Mutational analysis of a minibinder against a YceI family protein

The target was a bacterial YceI family protein, or possibly one domain of it, with this sequence: MTQTTLTRTKTYTLDPAHSTARFWVRHLMIAKVHGVISGISGTVSMDVDRPEAASVAVELDASTLATGQEQRDAHLKSPDFLDVERFPTIAFHSKQINQTGTGEYELIGDLTIRGATREVVLNAELTDEVASPWGGYKIGASATGVINREDFGVTWNQILETGGVAVGKEVHLQIEAELDRPAD

Its site combined strand, helix and loop residues, with hydrophobic side chains among polar and charged ones. The starting binder was a helical protein of 72 residues: SPPSEAERAMLEAMLQRLDNLHWGILVQLRGLELKQEAGEDTEEVRARMRELQAQMAAVAAIMRKIDERLNQ

Folding the sequences together gives this model.
Amino acid sequence: MTQTTLTRTKTYTLDPAHSTARFWVRHLMIAKVHGVISGISGTVSMDVDRPEAASVAVELDASTLATGQEQRDAHLKSPDFLDVERFPTIAFHSKQINQTGTGEYELIGDLTIRGATREVVLNAELTDEVASPWGGYKIGASATGVINREDFGVTWNQILETGGVAVGKEVHLQIEAELDRPAD
Amino acid sequence: SPPSEAERAMLEAMLQRLDNLHWGILVQLRGLELKQEAGEDTEEVRARMRELQAQMAAVAAIMRKIDERLNQ
């Protein structure tokens, strides 16, 4: 008689239909230009007895970037910025996950943009896991952070005749996700 | 006095439209810069670039006035 071994590692798949990566940058140090990258996928593995052994892997399809203006979207996808023809994927892979409170985490990991990889820190929150009426389980997740695009070789700017620059260096990140795992 | 909720919404919509226009002009200017880099550095190209730069400055000045109003 073979007894089924219950796994302590739980693996969640990001639900791309209910998940988005959002960002904003300053333009002229006045306006916020908001964008979304809707092509998002990923996995999260967790072990309740070893939270430091959790892992996060997320990929973004940079070609799905949208800011609500076609000329700007094309420019942000061009070699001046993301260069999506050469670098179609933005990726994050966690290296260290620290719990900072109930359902609150610090994610330390490698972010790759435009072929450059840099370690970044994100702050994440998870909801409690809930059973789905259709089977399986869901967790709500969010993450925030601020990066400097110049660390990734995304350095294009315009020096204005009045002084200053057209596009801010800080990129403010807001990821919202639903994470699914199948029924036991 | 701070703008009303309705005035704020109107000014923010105006700012967004002007911001889109300004970035559109940036794209046109960038296209001409790339022509210069590719060897098409003519007086016609330089004159057009000066026109676009003047337009960008005019749009930015209006955007700054709106931003000042929003922050009163």

Binding was never measured, and all structures and outcomes described here were computed.

In the starting model, binder helix 1 placed Trp23 among target His27, Val33, Arg72, Leu76, Phe81 and Val167, with a hydrogen bond to target His75. Helix 2 lay against target Leu28 and Ile30. Each design introduced mutations into the best binder so far, called the template, and was compared with it.

With tryptophan in place of Asn20, predicted affinity was lower. Both residues touched target Gln69 and made a backbone hydrogen bond with it, but only asparagine also bonded to target Arg72. The loss of that polar link from helix 1 probably explained the decline.

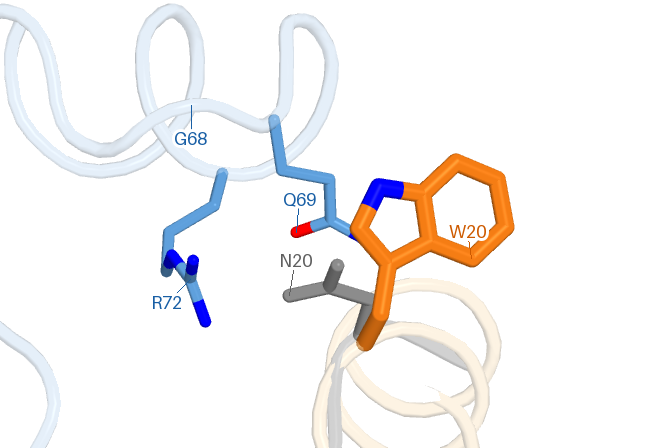
Tryptophan (orange) in place of binder Asn20 (gray), with target Gln69 and Arg72 (blue). Only one of the repeated predictions is pictured each time, with dashes for its possible hydrogen bonds; only those that persist from model to model count as bonds in the text.

Carrying histidine in place of Asp19 and tyrosine in place of Leu29, the modelled complex appeared less stable than the template. Histidine reached target Val33 but gave up the hydrogen bond to target His27 and the salt bridge to target Arg72. Tyrosine lay more fully against target Gln158, while binder Arg64 left target Ile30. Neither mutation's effect was isolated.

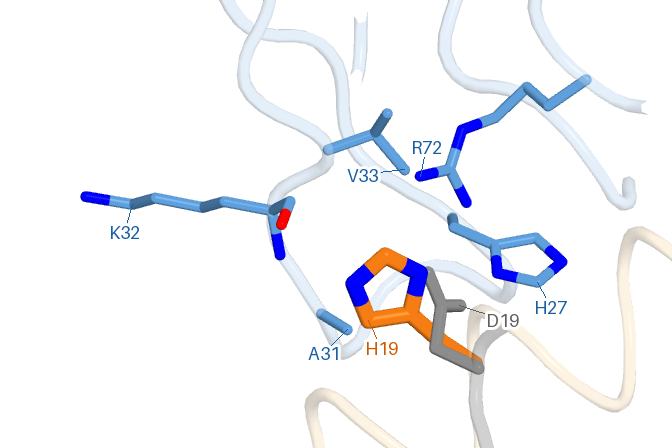
Histidine in place of Asp19, with target His27, Val33 and Arg72.

The design with lysine in place of Arg30 and aspartate in place of Arg64 was predicted to bind far worse. Lysine kept the salt bridge to target Asp80 but traded target Trp156 for His75, and aspartate scarcely reached target Ile30. Arginine offers packing surface as well as charge, and either loss may have mattered.

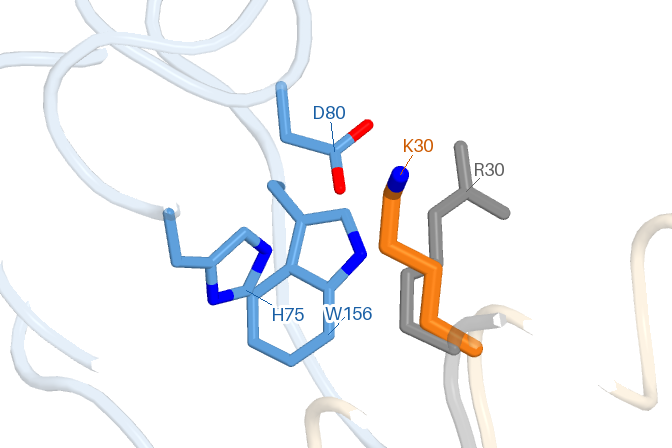
Lysine in place of Arg30, with target His75, Asp80 and Trp156.

With arginine in place of His22 and serine in place of Arg64, computed affinity fell sharply. His22 had hydrogen-bonded to target His27 and touched its neighbour Leu28, while Arg64 had rested on target Ile30. The variant could not be placed reliably, so the cause remained unclear.

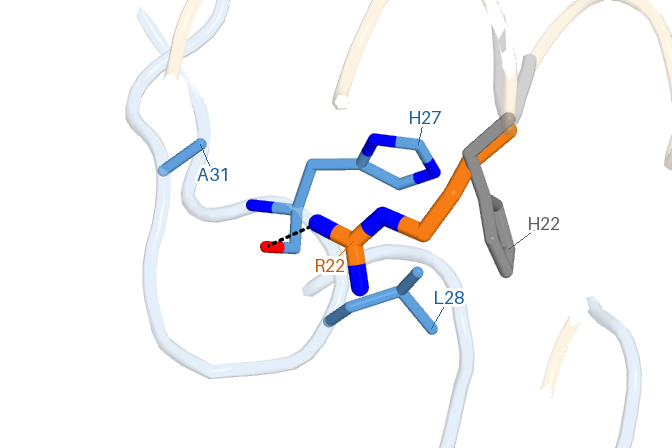
Arginine in place of His22, with target His27 and Leu28.

Carrying isoleucine in place of Met63, on helix 2, the complex was predicted to be less stable. Isoleucine retained the contact with target Leu28 and added one with target Ile30, so the contacts did not explain the result. A side chain branched near the backbone may have suited the helix less well.

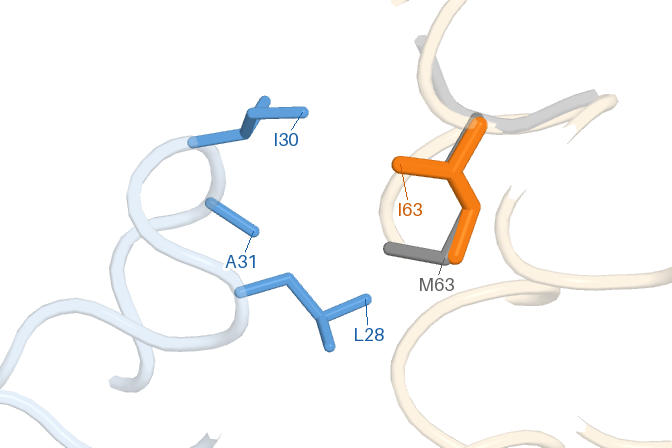
Isoleucine in place of Met63, with target Leu28 and Ile30.

For proline in place of Gly24 and phenylalanine in place of Leu26, modelled binding was judged much worse. Proline pressed against target Gln69 and Gln71, and phenylalanine added target His75. However, binder Asn20 lost its backbone hydrogen bond with target Gln69, and binder His22 its bond to target His27. Proline may have distorted helix 1, although it was not tested alone.

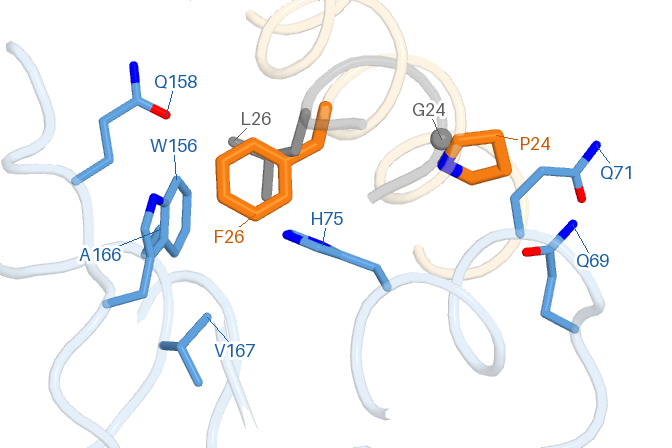
Proline in place of Gly24 and phenylalanine in place of Leu26, with target Gln69, Gln71, His75 and Trp156.

With tyrosine in place of Asn20, expected affinity dropped. Like tryptophan, tyrosine preserved the interactions with target Gln69 but not the hydrogen bond to target Arg72. Binder Leu26 gained a contact with target Ala166, which apparently did not compensate.

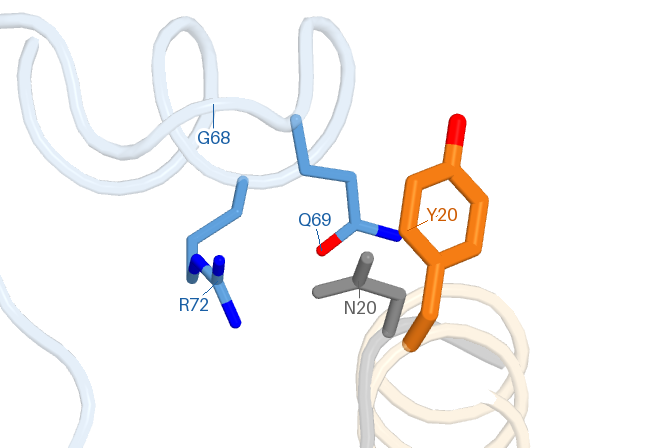
Tyrosine in place of Asn20, with target Gln69 and Arg72.

Carrying phenylalanine in place of both Asp19 and Met63, the computed complex appeared far less stable. The original residues had supplied polar bonds to target His27 and Arg72 and packing against target Leu28, respectively. Two rigid rings may have been hard to accommodate, but the binder's position was too uncertain to tell.

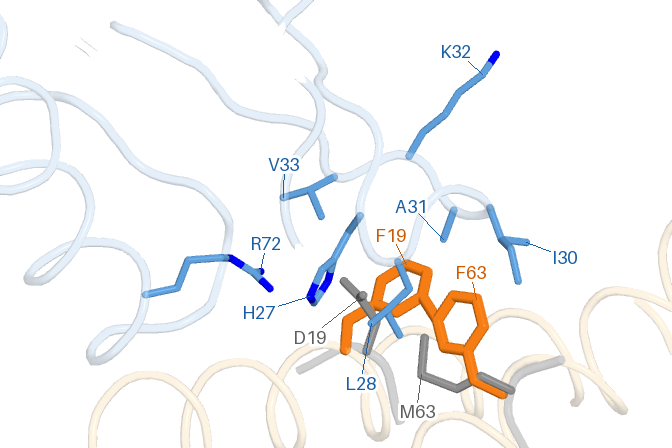
Phenylalanine in place of Asp19 and Met63, with target His27, Leu28 and Arg72.

The design with arginine in place of Leu15 and lysine in place of Arg30 was predicted to bind much worse, and no dependable arrangement emerged. It put a charge where leucine had met the hydrophobic target Ile30, and it altered the partner of target Asp80 and Trp156. Either mutation could have been responsible.

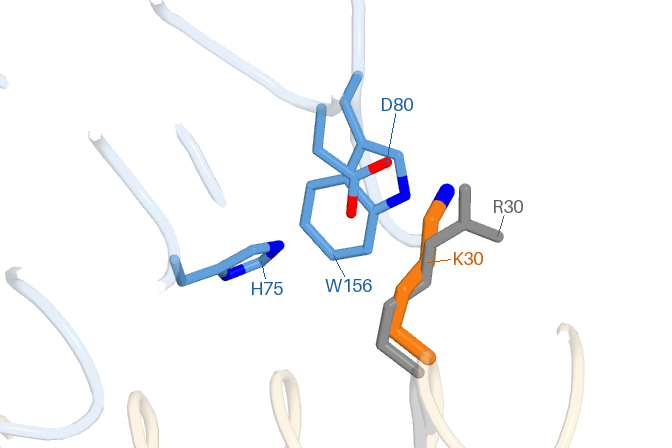
Lysine in place of Arg30, laid onto the template's pose, with target His75, Asp80 and Trp156.

With histidine in place of Asp19 and arginine in place of Gln53, predicted affinity was far lower. This time histidine kept the hydrogen bond to target His27, although the salt bridge was again absent. The arginine on helix 2 only grazed target Gln158 and Glu161, and binder Val27 lost target Gln71. These changes did not clearly account for so large a drop.

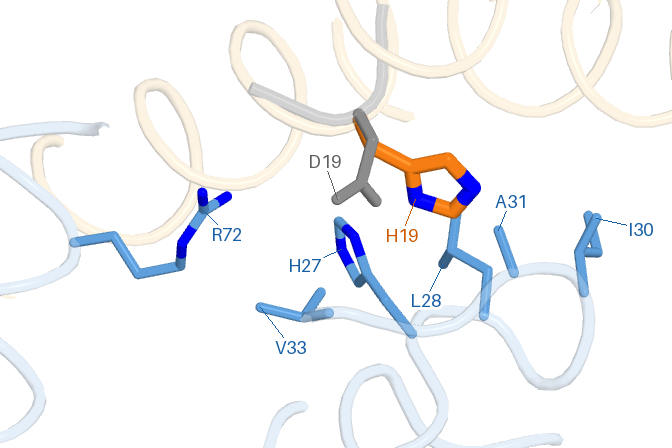
Histidine in place of Asp19, with target His27, Leu28, Ala31 and Arg72.

Carrying phenylalanine in place of Leu29, the modelled complex appeared more stable, and this design became the template. Leucine had hardly reached target Gln158, whereas the ring lay against this loop residue. That packing seemed to outweigh the loss of binder His22's bond to target His27 and of binder Leu26's contact with Gln158. Tyrosine had made a similar contact earlier, so its hydroxyl or the accompanying His19 may have cancelled any benefit.

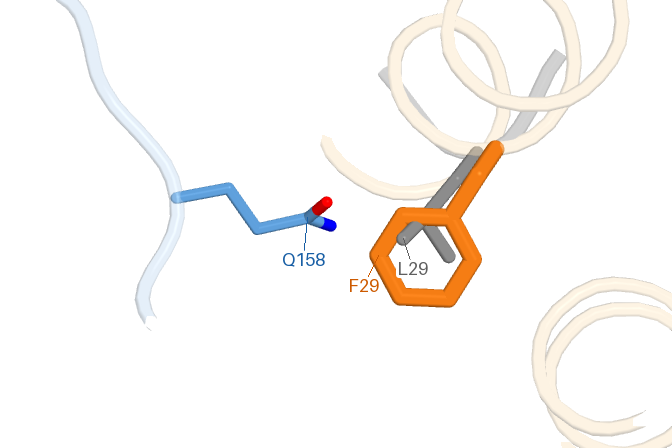
Phenylalanine in place of Leu29, with target Gln158.

For tryptophan in place of Arg30 and asparagine in place of Arg64, computed binding was judged far worse. The model gave no trustworthy placement. Tryptophan could not have kept the salt bridge to target Asp80, a plausible cause, though the shorter side chain near target Ile30 may have contributed.

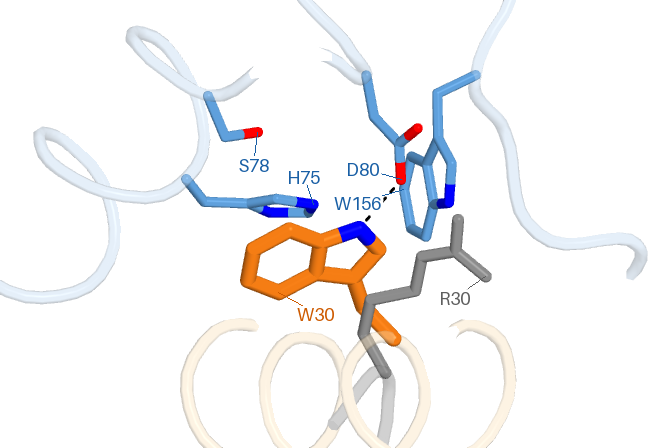
Tryptophan in place of Arg30, with target Asp80 and Trp156.

With valine in place of Asp19 and glutamine in place of Glu33, predicted affinity rose, and both mutations joined Phe29 in the template. Valine touched target His27 without either of aspartate's polar bonds, while glutamine hydrogen-bonded to target Gln158, which glutamate had only brushed. Binder Gln16 also bonded to the backbone of target Lys32, binder Leu15 reached target Ala31, and binder His22 regained its bond to His27. The salt bridge at position 19 thus appeared dispensable here, although neither mutation could be credited alone.

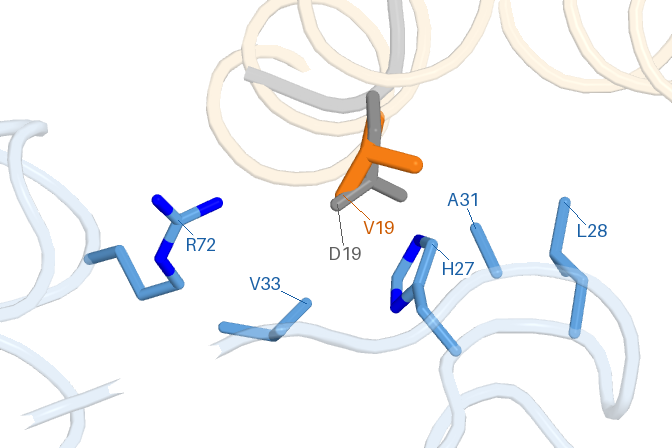
Valine in place of Asp19, with target His27, Ala31 and Arg72.

Carrying leucine in place of Gly24, the complex was predicted to be about as stable as the template, which was retained. Leucine met target Gln71 and binder Val19 reached target Ala31, but binder Asn20 lost its packing against target Gln69. These shifts may have offset one another.

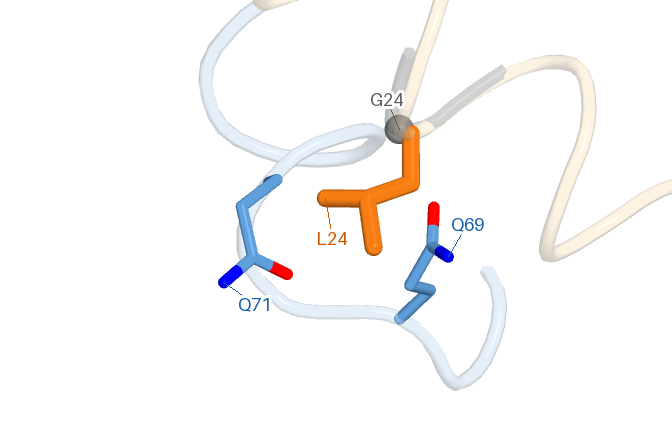
Leucine in place of Gly24, with target Gln69 and Gln71.

The design with isoleucine in place of His22 and tyrosine in place of Leu26 was judged roughly equivalent in modelled binding and was not adopted. Isoleucine made little contact with target His27, but tyrosine supplied a hydrogen bond to it, possibly taking over histidine's role. Binder Gln53 bonded to the backbone of target Ile159 and Glu161, whereas binder Trp23 lost target Val33 and Leu76.

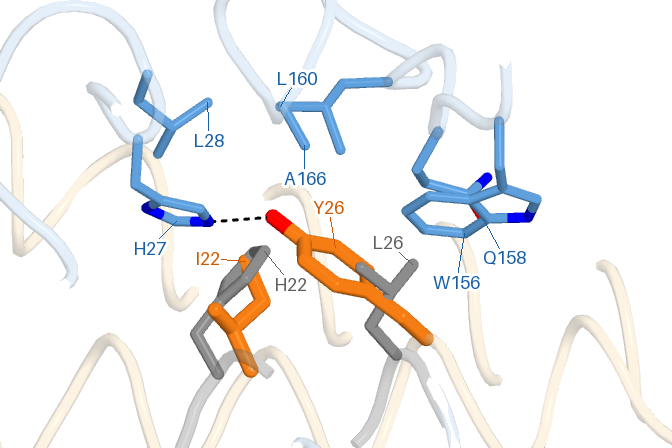
Isoleucine in place of His22 and tyrosine in place of Leu26, with target His27, Trp156 and Gln158.

With leucine in place of Gln33, expected affinity was lower. The nonpolar side chain could not hydrogen-bond to target Gln158 and made only marginal contact there. The decline came despite a new contact between binder Arg30 and target His75, suggesting that the amide at position 33 was useful.

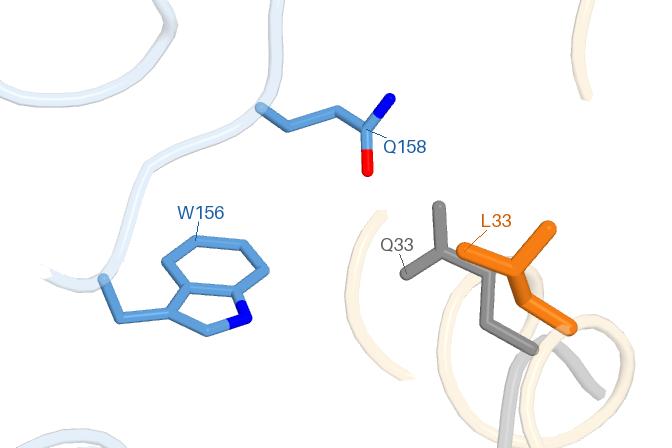
Leucine in place of Gln33, with target Trp156 and Gln158.

Carrying valine in place of Arg64, the computed complex appeared about equally stable, and the template stayed unchanged. Contact with target Ile30 nearly vanished at no evident cost. This hinted that the earlier large declines involving position 64 owed more to the mutations at positions 22 and 30, though those designs had used other replacements for Arg64.

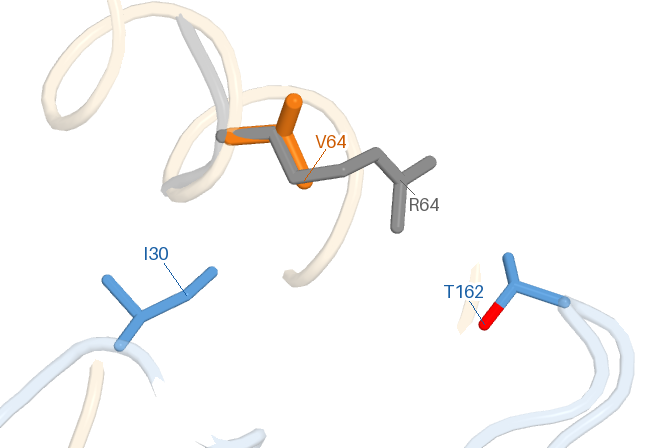
Valine in place of Arg64, with target Ile30 and Thr162.

For isoleucine in place of both Leu15 and Leu26, predicted binding was essentially equivalent, and neither mutation was kept. Position 15 retained target Ala31 but lost Ile30, and position 26 still touched target Trp156 and Gln158. Binder Gln33 lost its hydrogen bond to Gln158, perhaps balanced by new packing there from binder Met56.

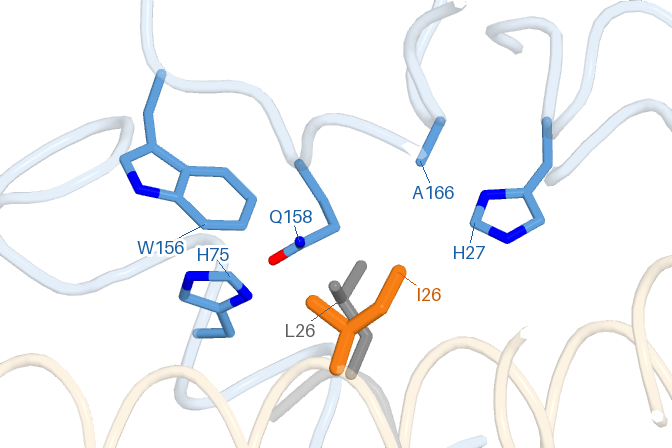
Isoleucine in place of Leu26, with target Trp156 and Gln158.

The best design overall carried valine in place of Asp19, phenylalanine in place of Leu29 and glutamine in place of Glu33. It was predicted to bind far better than the starting binder, with a confidently modelled interface. Its sequence was: SPPSEAERAMLEAMLQRLVNLHWGILVQFRGLQLKQEAGEDTEEVRARMRELQAQMAAVAAIMRKIDERLNQ

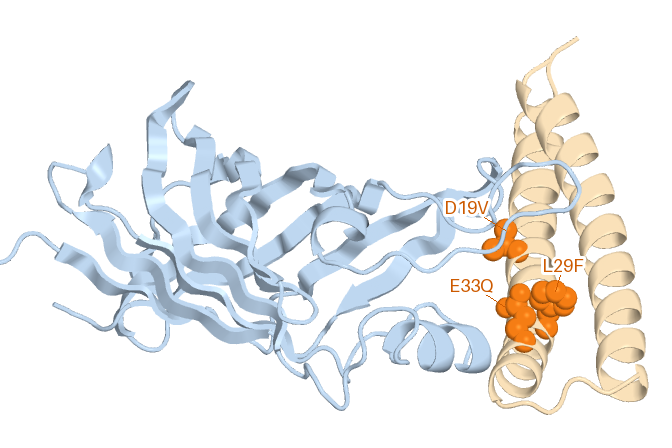
The final complex, with the target pale blue, the binder pale orange and the mutated side chains as orange spheres.

Taken together, the predictions favored an interface carried by binder helix 1. Its centre was Trp23, which was never mutated, flanked by hydrophobic residues at positions 15, 26 and 27. The preferred polar residues were asparagine at 20 for target Gln69 and Arg72, arginine at 30 for target Asp80 and Trp156, and a hydrogen-bonding partner for target His27, such as histidine at 22. Target Gln158 was best served by phenylalanine at 29 and a neutral amide at 33, the latter introduced together with a compact valine at 19. On helix 2, methionine was preferred to isoleucine at 63, while 64 tolerated valine.

The predictions disfavored large aromatics at binder position 20 and leucine at 33. Paired mutations argued less directly against histidine or phenylalanine at 19, arginine at 15 or 22, proline at 24, and lysine or tryptophan at 30. Added contact alone did not reliably improve predicted binding.